Researcher: What surface does the binder cover on this target, a bacterial four helix bundle protein? Here are the sequences.

Target: MKLEEFKVYQLSMEIAEKIWAIVDGWNYFAKDTVGKQLVRAVDSVAANLSEGYGRYHFRESINFSCDSRGSLFETKTWLTKARNRKLLKTSDYLLFSQQIYDIGVRLNNYIKSIGKINNHKYNGAANDN

Starting minibinder: MSSEDKPILDILKKYLPDVSESKLKKIISASAKAIKAKKKAKKSSSKSDSEKFKAELDKLEDLVWDELGNIKNVSTSSIGDALDSIIIFAMSN

A model of the two together, with the target as the first chain:
Amino acid sequence: MKLEEFKVYQLSMEIAEKIWAIVDGWNYFAKDTVGKQLVRAVDSVAANLSEGYGRYHFRESINFSCDSRGSLFETKTWLTKARNRKLLKTSDYLLFSQQIYDIGVRLNNYIKSIGKINNHKYNGAANDN
Amino acid sequence: MSSEDKPILDILKKYLPDVSESKLKKIISASAKAIKAKKKAKKSSSKSDSEKFKAELDKLEDLVWDELGNIKNVSTSSIGDALDSIIIFAMSN
Repeated sequence: MKLEEFKVYQLSMEIAEKIWAIVDGWNYFAKDTVGKQLVRAVDSVAANLSEGYGRYHFRESINFSCDSRGSLFETKTWLTKARNRKLLKTSDYLLFSQQIYDIGVRLNNYIKSIGKINNHKYNGAANDN
Repeated sequence: MSSEDKPILDILKKYLPDVSESKLKKIISASAKAIKAKKKAKKSSSKSDSEKFKAELDKLEDLVWDELGNIKNVSTSSIGDALDSIIIFAMSN
């Protein structure tokens, strides 16, 4: 399966572009403070996911996928700050929050599936003792 | 006040118990407009009606801050919680 066909990656790329478009319209102070942090966090979701997807070792793939999940939580925090500072309308905040939740569920399932494949293969070898 | 306004009033009283119903009347009216726009967008499934719904939500948010943002005994977090709940309710219609 190509990375571009991976649903979590697609959704992560889509939300990042939507957030970029909003931040791009902010004044300089907001861009240089909240905008910088928000864009970095949301871009890291897909970037970490793609880096983990390209690894041969399951442990590295899990680690980068967990880093992607951490970036997803950080994105939620910066969206919340943007909303509280009136940089982001509540309707957009709530839609992004739902998208983040959906990505998080899919990402947790992906991490769990990698862990099961790795544990089964590893446990099979160990249990063959 | 119509029976469709009561859920919005209940939300407003939950988060903003110290604000009179008379001060909240504009907010209830704007909420009703947003809910009507949501029902139209749901029925038509058109992008144009969905964008109109978002515009009504954005107008509602601006109105809420205009009406409540300077009241001494009303916290910004309480206003935010009320807005979240009203908009979630409107989106669920």

Modeller: It covers two helical stretches and the loop between them, from target R83 to L95. All structures and outcomes here are computed predictions, not assay measurements.

From the binder's third helix, K54 and D62 form salt bridges with target D92 and K89, while D58 and E61 hydrogen-bond to target S91 and T90. From its fourth helix, D84 pairs with target R83, and I87, I88 and M91 gather around target L94. Each round is compared with the reference, the best design so far.

Researcher: The first round makes T76G and S77T in the binder's fourth helix, where neither residue has a steady target contact. Does the pair favour binding or disfavour it?

Modeller: Disfavours it, by prediction. Both new residues graze target N84, but binder K54, L57 and D58 lose contacts, including the bridge to target D92. Glycine may loosen the helix, though this round cannot separate the substitutions.

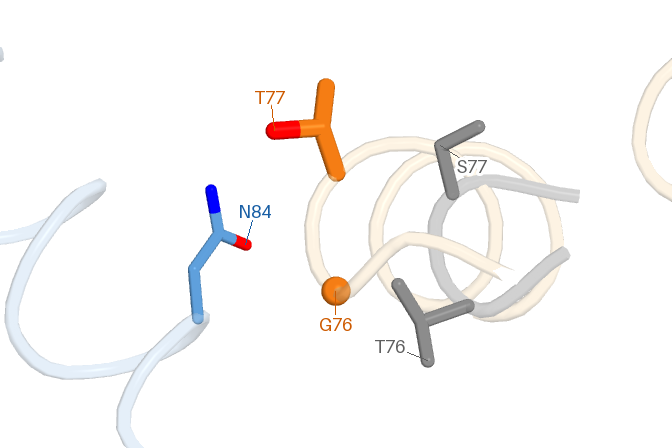
T76G and S77T near target N84, with old side chains gray, new ones orange and target residues blue. Dashes in these pictures mark polar contacts in a single prediction; a bond that most other predictions lack is treated as absent in the text.

Researcher: Binder D10, in the first helix, has no steady target contact, while I87 rests against target T90 and L94. Would the D10S, I87V variant bind weaker than the reference, or stronger?

Modeller: Probably neither; the predictions are roughly equal, so the reference stays. The valine keeps both partners and adds target S91, which binder L57 releases. The new serine makes no lasting contact.

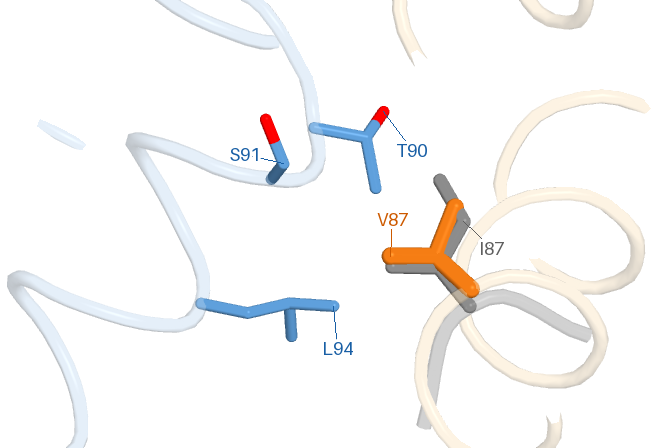
I87V beside target T90, S91 and L94.

Researcher: Binder K54 pairs with target D92, and binder L57 lies against target S91. Does the K54Y, L57H variant enhance binding?

Modeller: No, it sharply reduces predicted binding, and the binder cannot be placed reliably. Tyrosine lacks the charge for that salt bridge, a plausible cause, though the histidine may contribute.

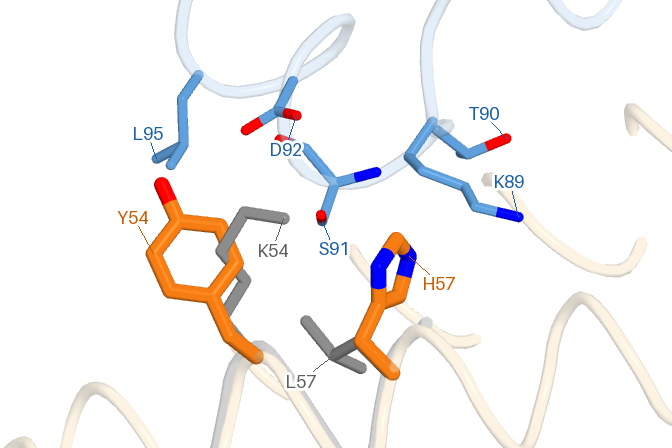
K54Y and L57H laid onto the reference pose, near target S91 and D92.

Researcher: What's the verdict on I87V alone, trimming the side chain that meets target T90 and L94?

Modeller: Favourable: modelled binding improves, and this becomes the reference. Valine touches target T90, S91 and L94. Binder T76, L83 and D84 gain packing against target N84, T90 and L94 respectively, although binder L57 eases off target S91. The smaller side chain may let the fourth helix settle closer. D10S perhaps masked this benefit earlier, but the contacts don't show how.

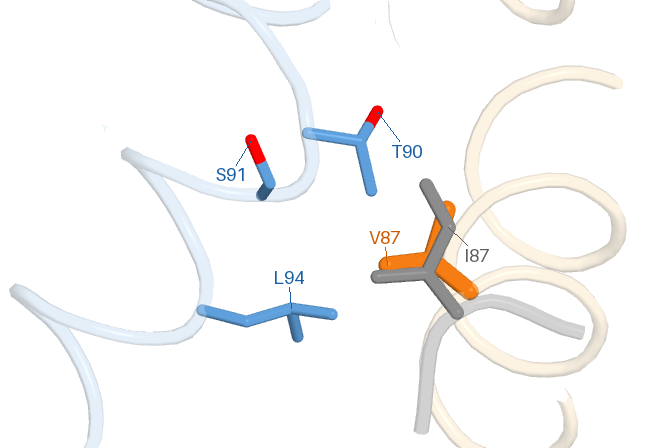
I87V with target T90, S91 and L94.

Researcher: Binder D62 bridges to target K89, and binder I88 leans on target L94. Do D62Q and I88V favour binding or disfavour it?

Modeller: They strongly disfavour it in the prediction, leaving no dependable pose. Neutral glutamine gives up a charge pair and valine shortens a hydrophobic side chain; either could matter.

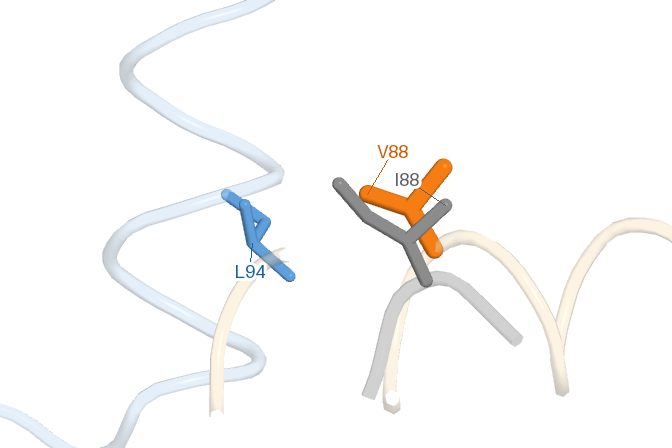
I88V beside target L94.

Researcher: Binder K54 now touches target S91 as well as D92, and binder W65 lies against target K86. Would the K54L, W65D variant bind weaker or stronger?

Modeller: Much weaker, most likely, with no convincing complex predicted. Losing both a salt bridge and a broad aromatic surface probably costs too much, though their shares are unknown.

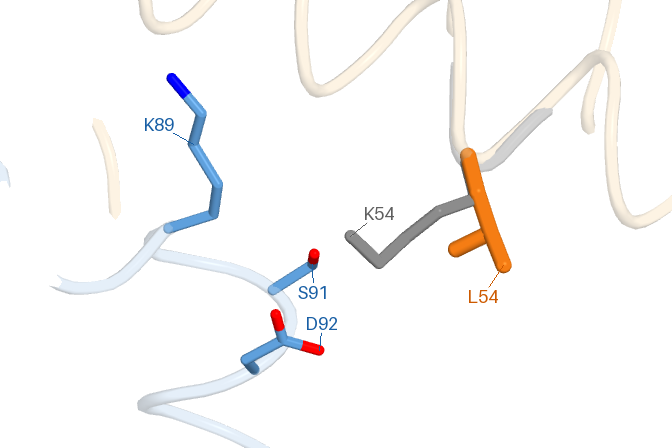
K54L overlaid on the reference pose, near target K89, S91 and D92.

Researcher: K54F replaces that same partner of target D92, and L57R replaces a leucine now just brushing target S91. Does this variant enhance binding?

Modeller: No, computed binding falls steeply, and the pose is uncertain. A positive charge at binder position 57 apparently cannot stand in for the lysine, or the arginine brings trouble of its own.

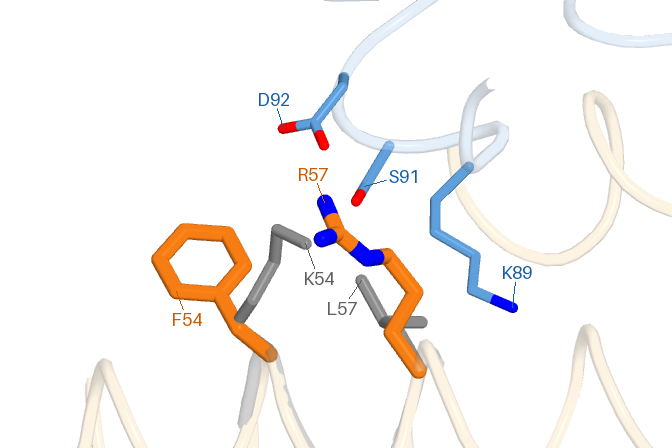
K54F and L57R on the reference pose, with target K89, S91 and D92.

Researcher: Binder L83, in the fourth helix, sits against target T90. What's the verdict on L83F?

Modeller: Unfavourable, with far weaker binding expected. The ring still meets target T90, but the binder shifts. Its L57 and D58 gain contacts with target S91, while its T76, D84 and V87 lose their recently gained packing. The extra bulk seems to lever the fourth helix out of place.

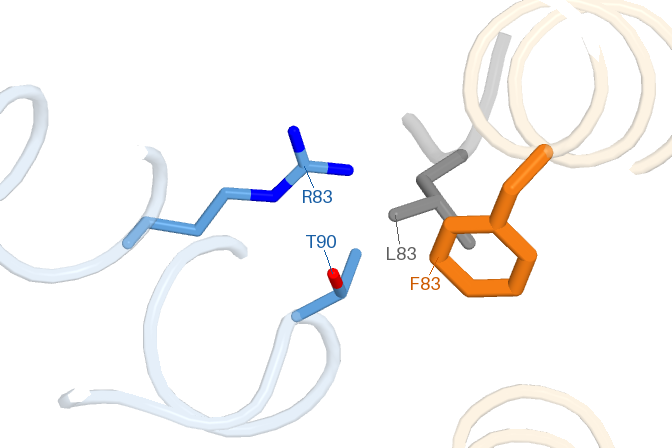
L83F near target R83 and T90.

Researcher: Binder E61 touches target K89 and T90, with hydrogen bonds to the threonine, including its backbone. Binder D84 meets target R83 and L94. Do E61K and D84E favour binding or disfavour it?

Modeller: Disfavour it heavily, with no trustworthy pose predicted. Lysine may be repelled by target K89, and the longer glutamate may misalign the bridge to target R83.

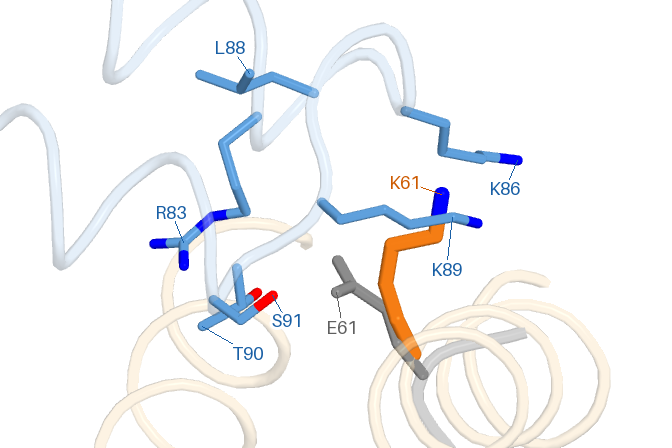
E61K laid onto the reference pose, near target K89 and T90.

Researcher: Would E61T alone, replacing that hydrogen-bond partner of target T90, bind weaker or stronger?

Modeller: Far weaker, the prediction suggests, and no clear placement emerges. Threonine is short and uncharged, so it probably cannot reproduce the carboxylate's interactions.

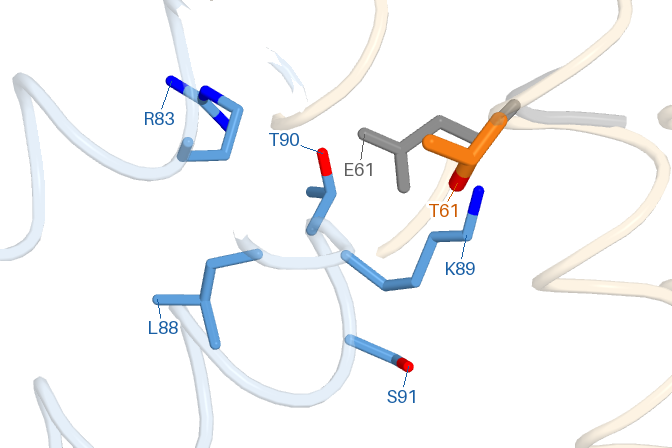
E61T on the reference pose, near target K89, T90 and S91.

Researcher: E61D shortens the same acid facing target K89 and T90, while N70G changes a binder loop residue without steady target contact. Does this variant enhance binding?

Modeller: Yes, it enhances predicted binding, and both substitutions join I87V in the reference. Aspartate still touches target K89 and hydrogen-bonds to target T90, though the backbone bond and packing on that threonine disappear. The glycine has no steady partner. A compact acid may fit better, or glycine may relax the loop; neither is isolated.

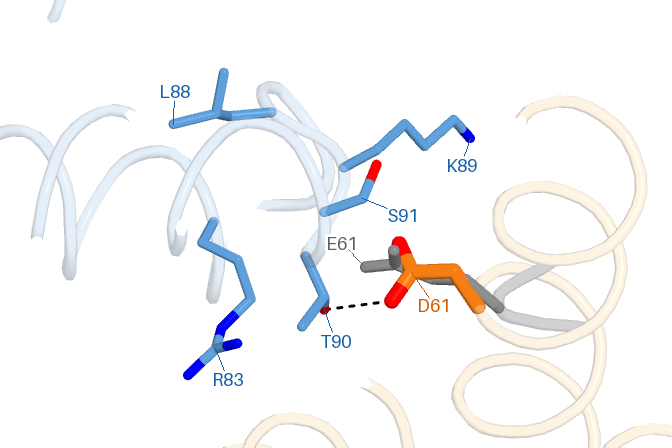
E61D beside target K89, T90 and S91.

Researcher: Binder L57 only grazes target S91. What's the verdict on L57F?

Modeller: Unfavourable, with weaker modelled binding. Phenylalanine finds no lasting contact, and binder M91 loses its packing against target S91. The ring may disturb its neighbours while offering nothing in return.

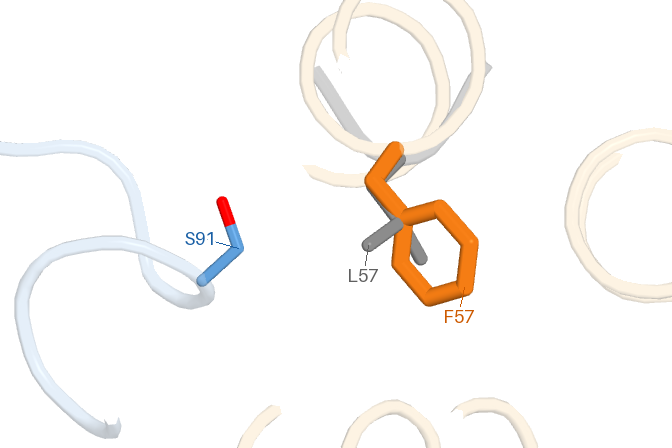
L57F near target S91.

Researcher: Binder S77 has no steady partner on the target. Does S77T alone favour binding or disfavour it?

Modeller: Neither, it seems from the prediction, so it is not kept. Threonine finds no partner either. That points toward T76G as the first round's problem, although the reference has since changed.

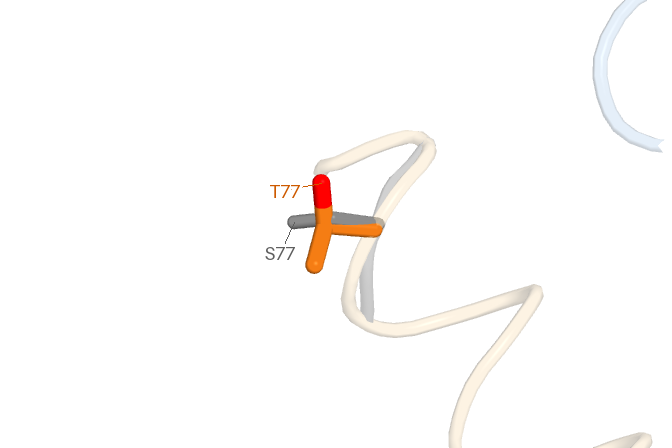
S77T, with no target residue close enough to draw.

Researcher: Binder I88 rests on target L94. Would the I88S variant bind weaker or stronger?

Modeller: Probably neither; computed binding is about equal, and isoleucine stays. Serine just skims target L94, while binder M91 gains contact with target L95, perhaps compensating. This tolerance makes D62Q the likelier cause of the loss when paired with I88V.

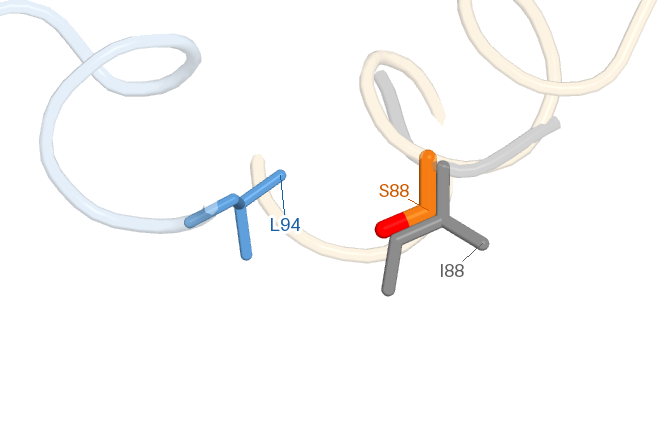
I88S beside target L94.

Researcher: Neither binder I71, in a loop, nor S77 steadily contacts the target. Does the I71L, S77T variant enhance binding?

Modeller: No, predicted binding is essentially unaltered, and the reference stands. Neither new residue engages the target, which probably explains why these conservative substitutions matter little.

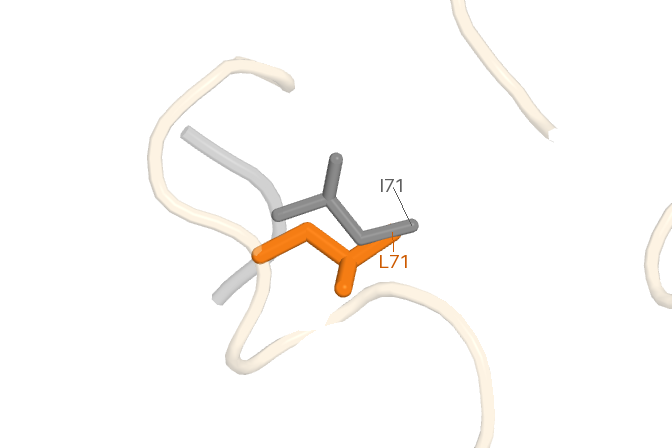
I71L, with no target residue within drawing range.

Researcher: What's the verdict on I88Y, putting a ring where isoleucine meets target L94?

Modeller: Neutral. Expected binding is about unchanged, so it is not carried forward. Tyrosine only brushes target L94, and binder M91 again picks up target L95. Close packing from binder position 88 appears dispensable.

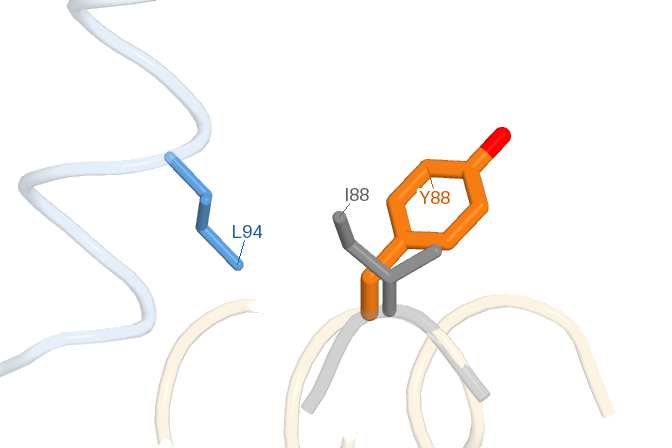
I88Y next to target L94.

Researcher: Binder D61 engages target K89 and T90, while binder G80, in the fourth helix, lightly touches target R83. Do D61K and G80T favour binding or disfavour it?

Modeller: They greatly disfavour modelled binding, and the pose is unresolved. Reversing the charge beside target K89 is again suspect, though threonine could also crowd the space glycine leaves.

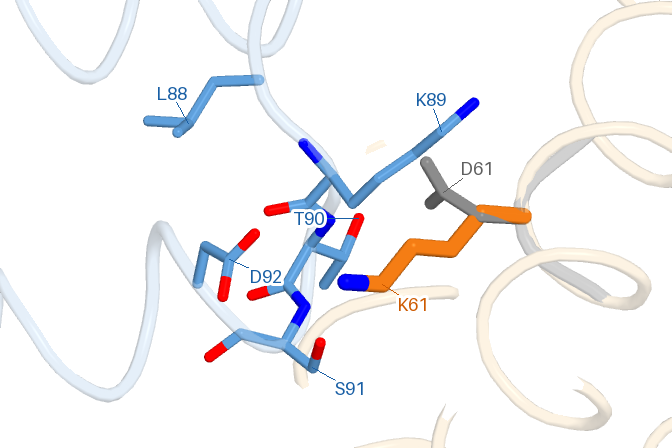
D61K overlaid on the reference pose, near target K89 and T90.

Researcher: Binder G80 skims target R83, and binder D84 bridges to that arginine while touching target L94. Would the G80W, D84L variant bind weaker or stronger?

Modeller: Much weaker, by prediction, with no reliable arrangement of the chains. Leucine cannot form the salt bridge, and tryptophan may be too large for the gap.

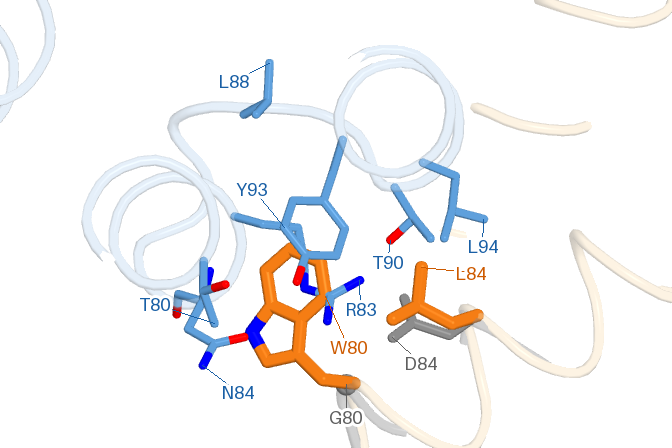
G80W and D84L on the reference pose, near target R83, N84 and L94.

Researcher: What's the verdict on L57Y with D84N, changing the binder's faint contact with target S91 and its acid against target R83 and L94?

Modeller: Unfavourable, with far weaker computed binding and no credible pose. Asparagine keeps roughly aspartate's shape, hinting that the charge matters. But a ring at binder position 57 is already costly in L57F, so both may contribute.

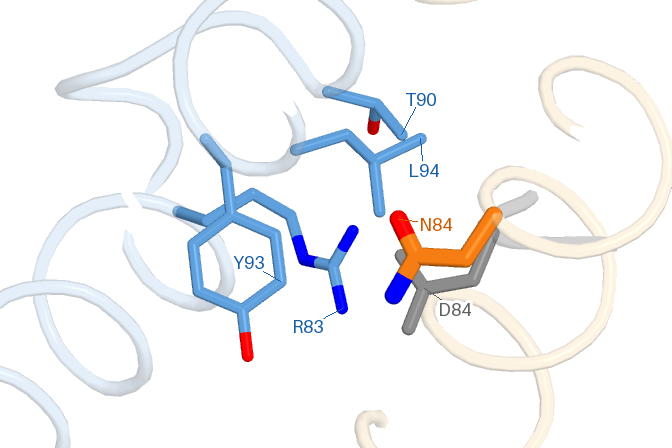
D84N laid onto the reference pose, with target R83, T90, Y93 and L94.

Researcher: Which design comes out best overall?

Modeller: The one carrying E61D, N70G and I87V. It is predicted to bind far better than the start, with a confidently modelled interface.

Final design: MSSEDKPILDILKKYLPDVSESKLKKIISASAKAIKAKKKAKKSSSKSDSEKFKAELDKLDDLVWDELGGIKNVSTSSIGDALDSIVIFAMSN

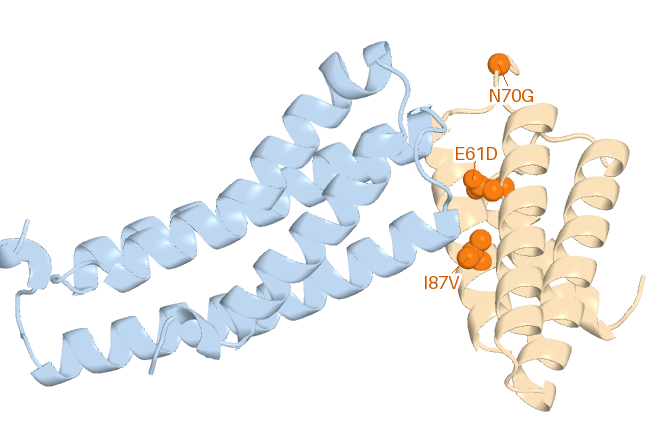
The final complex, with the target pale blue, the binder pale orange and side chains that differ from the start as orange spheres.

Researcher: So what does this target want from a binder?

Modeller: The predictions favour complementary charges around a small hydrophobic patch. Binder position 61 has the clearest need for an acid, facing target K89 and T90; aspartate does best, though only seen alongside N70G. They also favour keeping binder K54 opposite target D92, binder D62 opposite target K89 and binder D84 opposite target R83. The same goes for binder W65, which in the final design spreads over target R83, N84 and K86. The evidence for those four comes from paired substitutions.

Against target T90 and L94, modest aliphatic side chains are preferred: leucine at binder position 83 and valine at 87. Binder position 88 tolerates serine or tyrosine, and conservative substitutions at 71 and 77 make little difference.

The predictions argue against removing or reversing the interface charges, and against aromatic rings at binder positions 57 and 83. Less certainly, they discourage glycine at binder position 76 and added bulk at 80.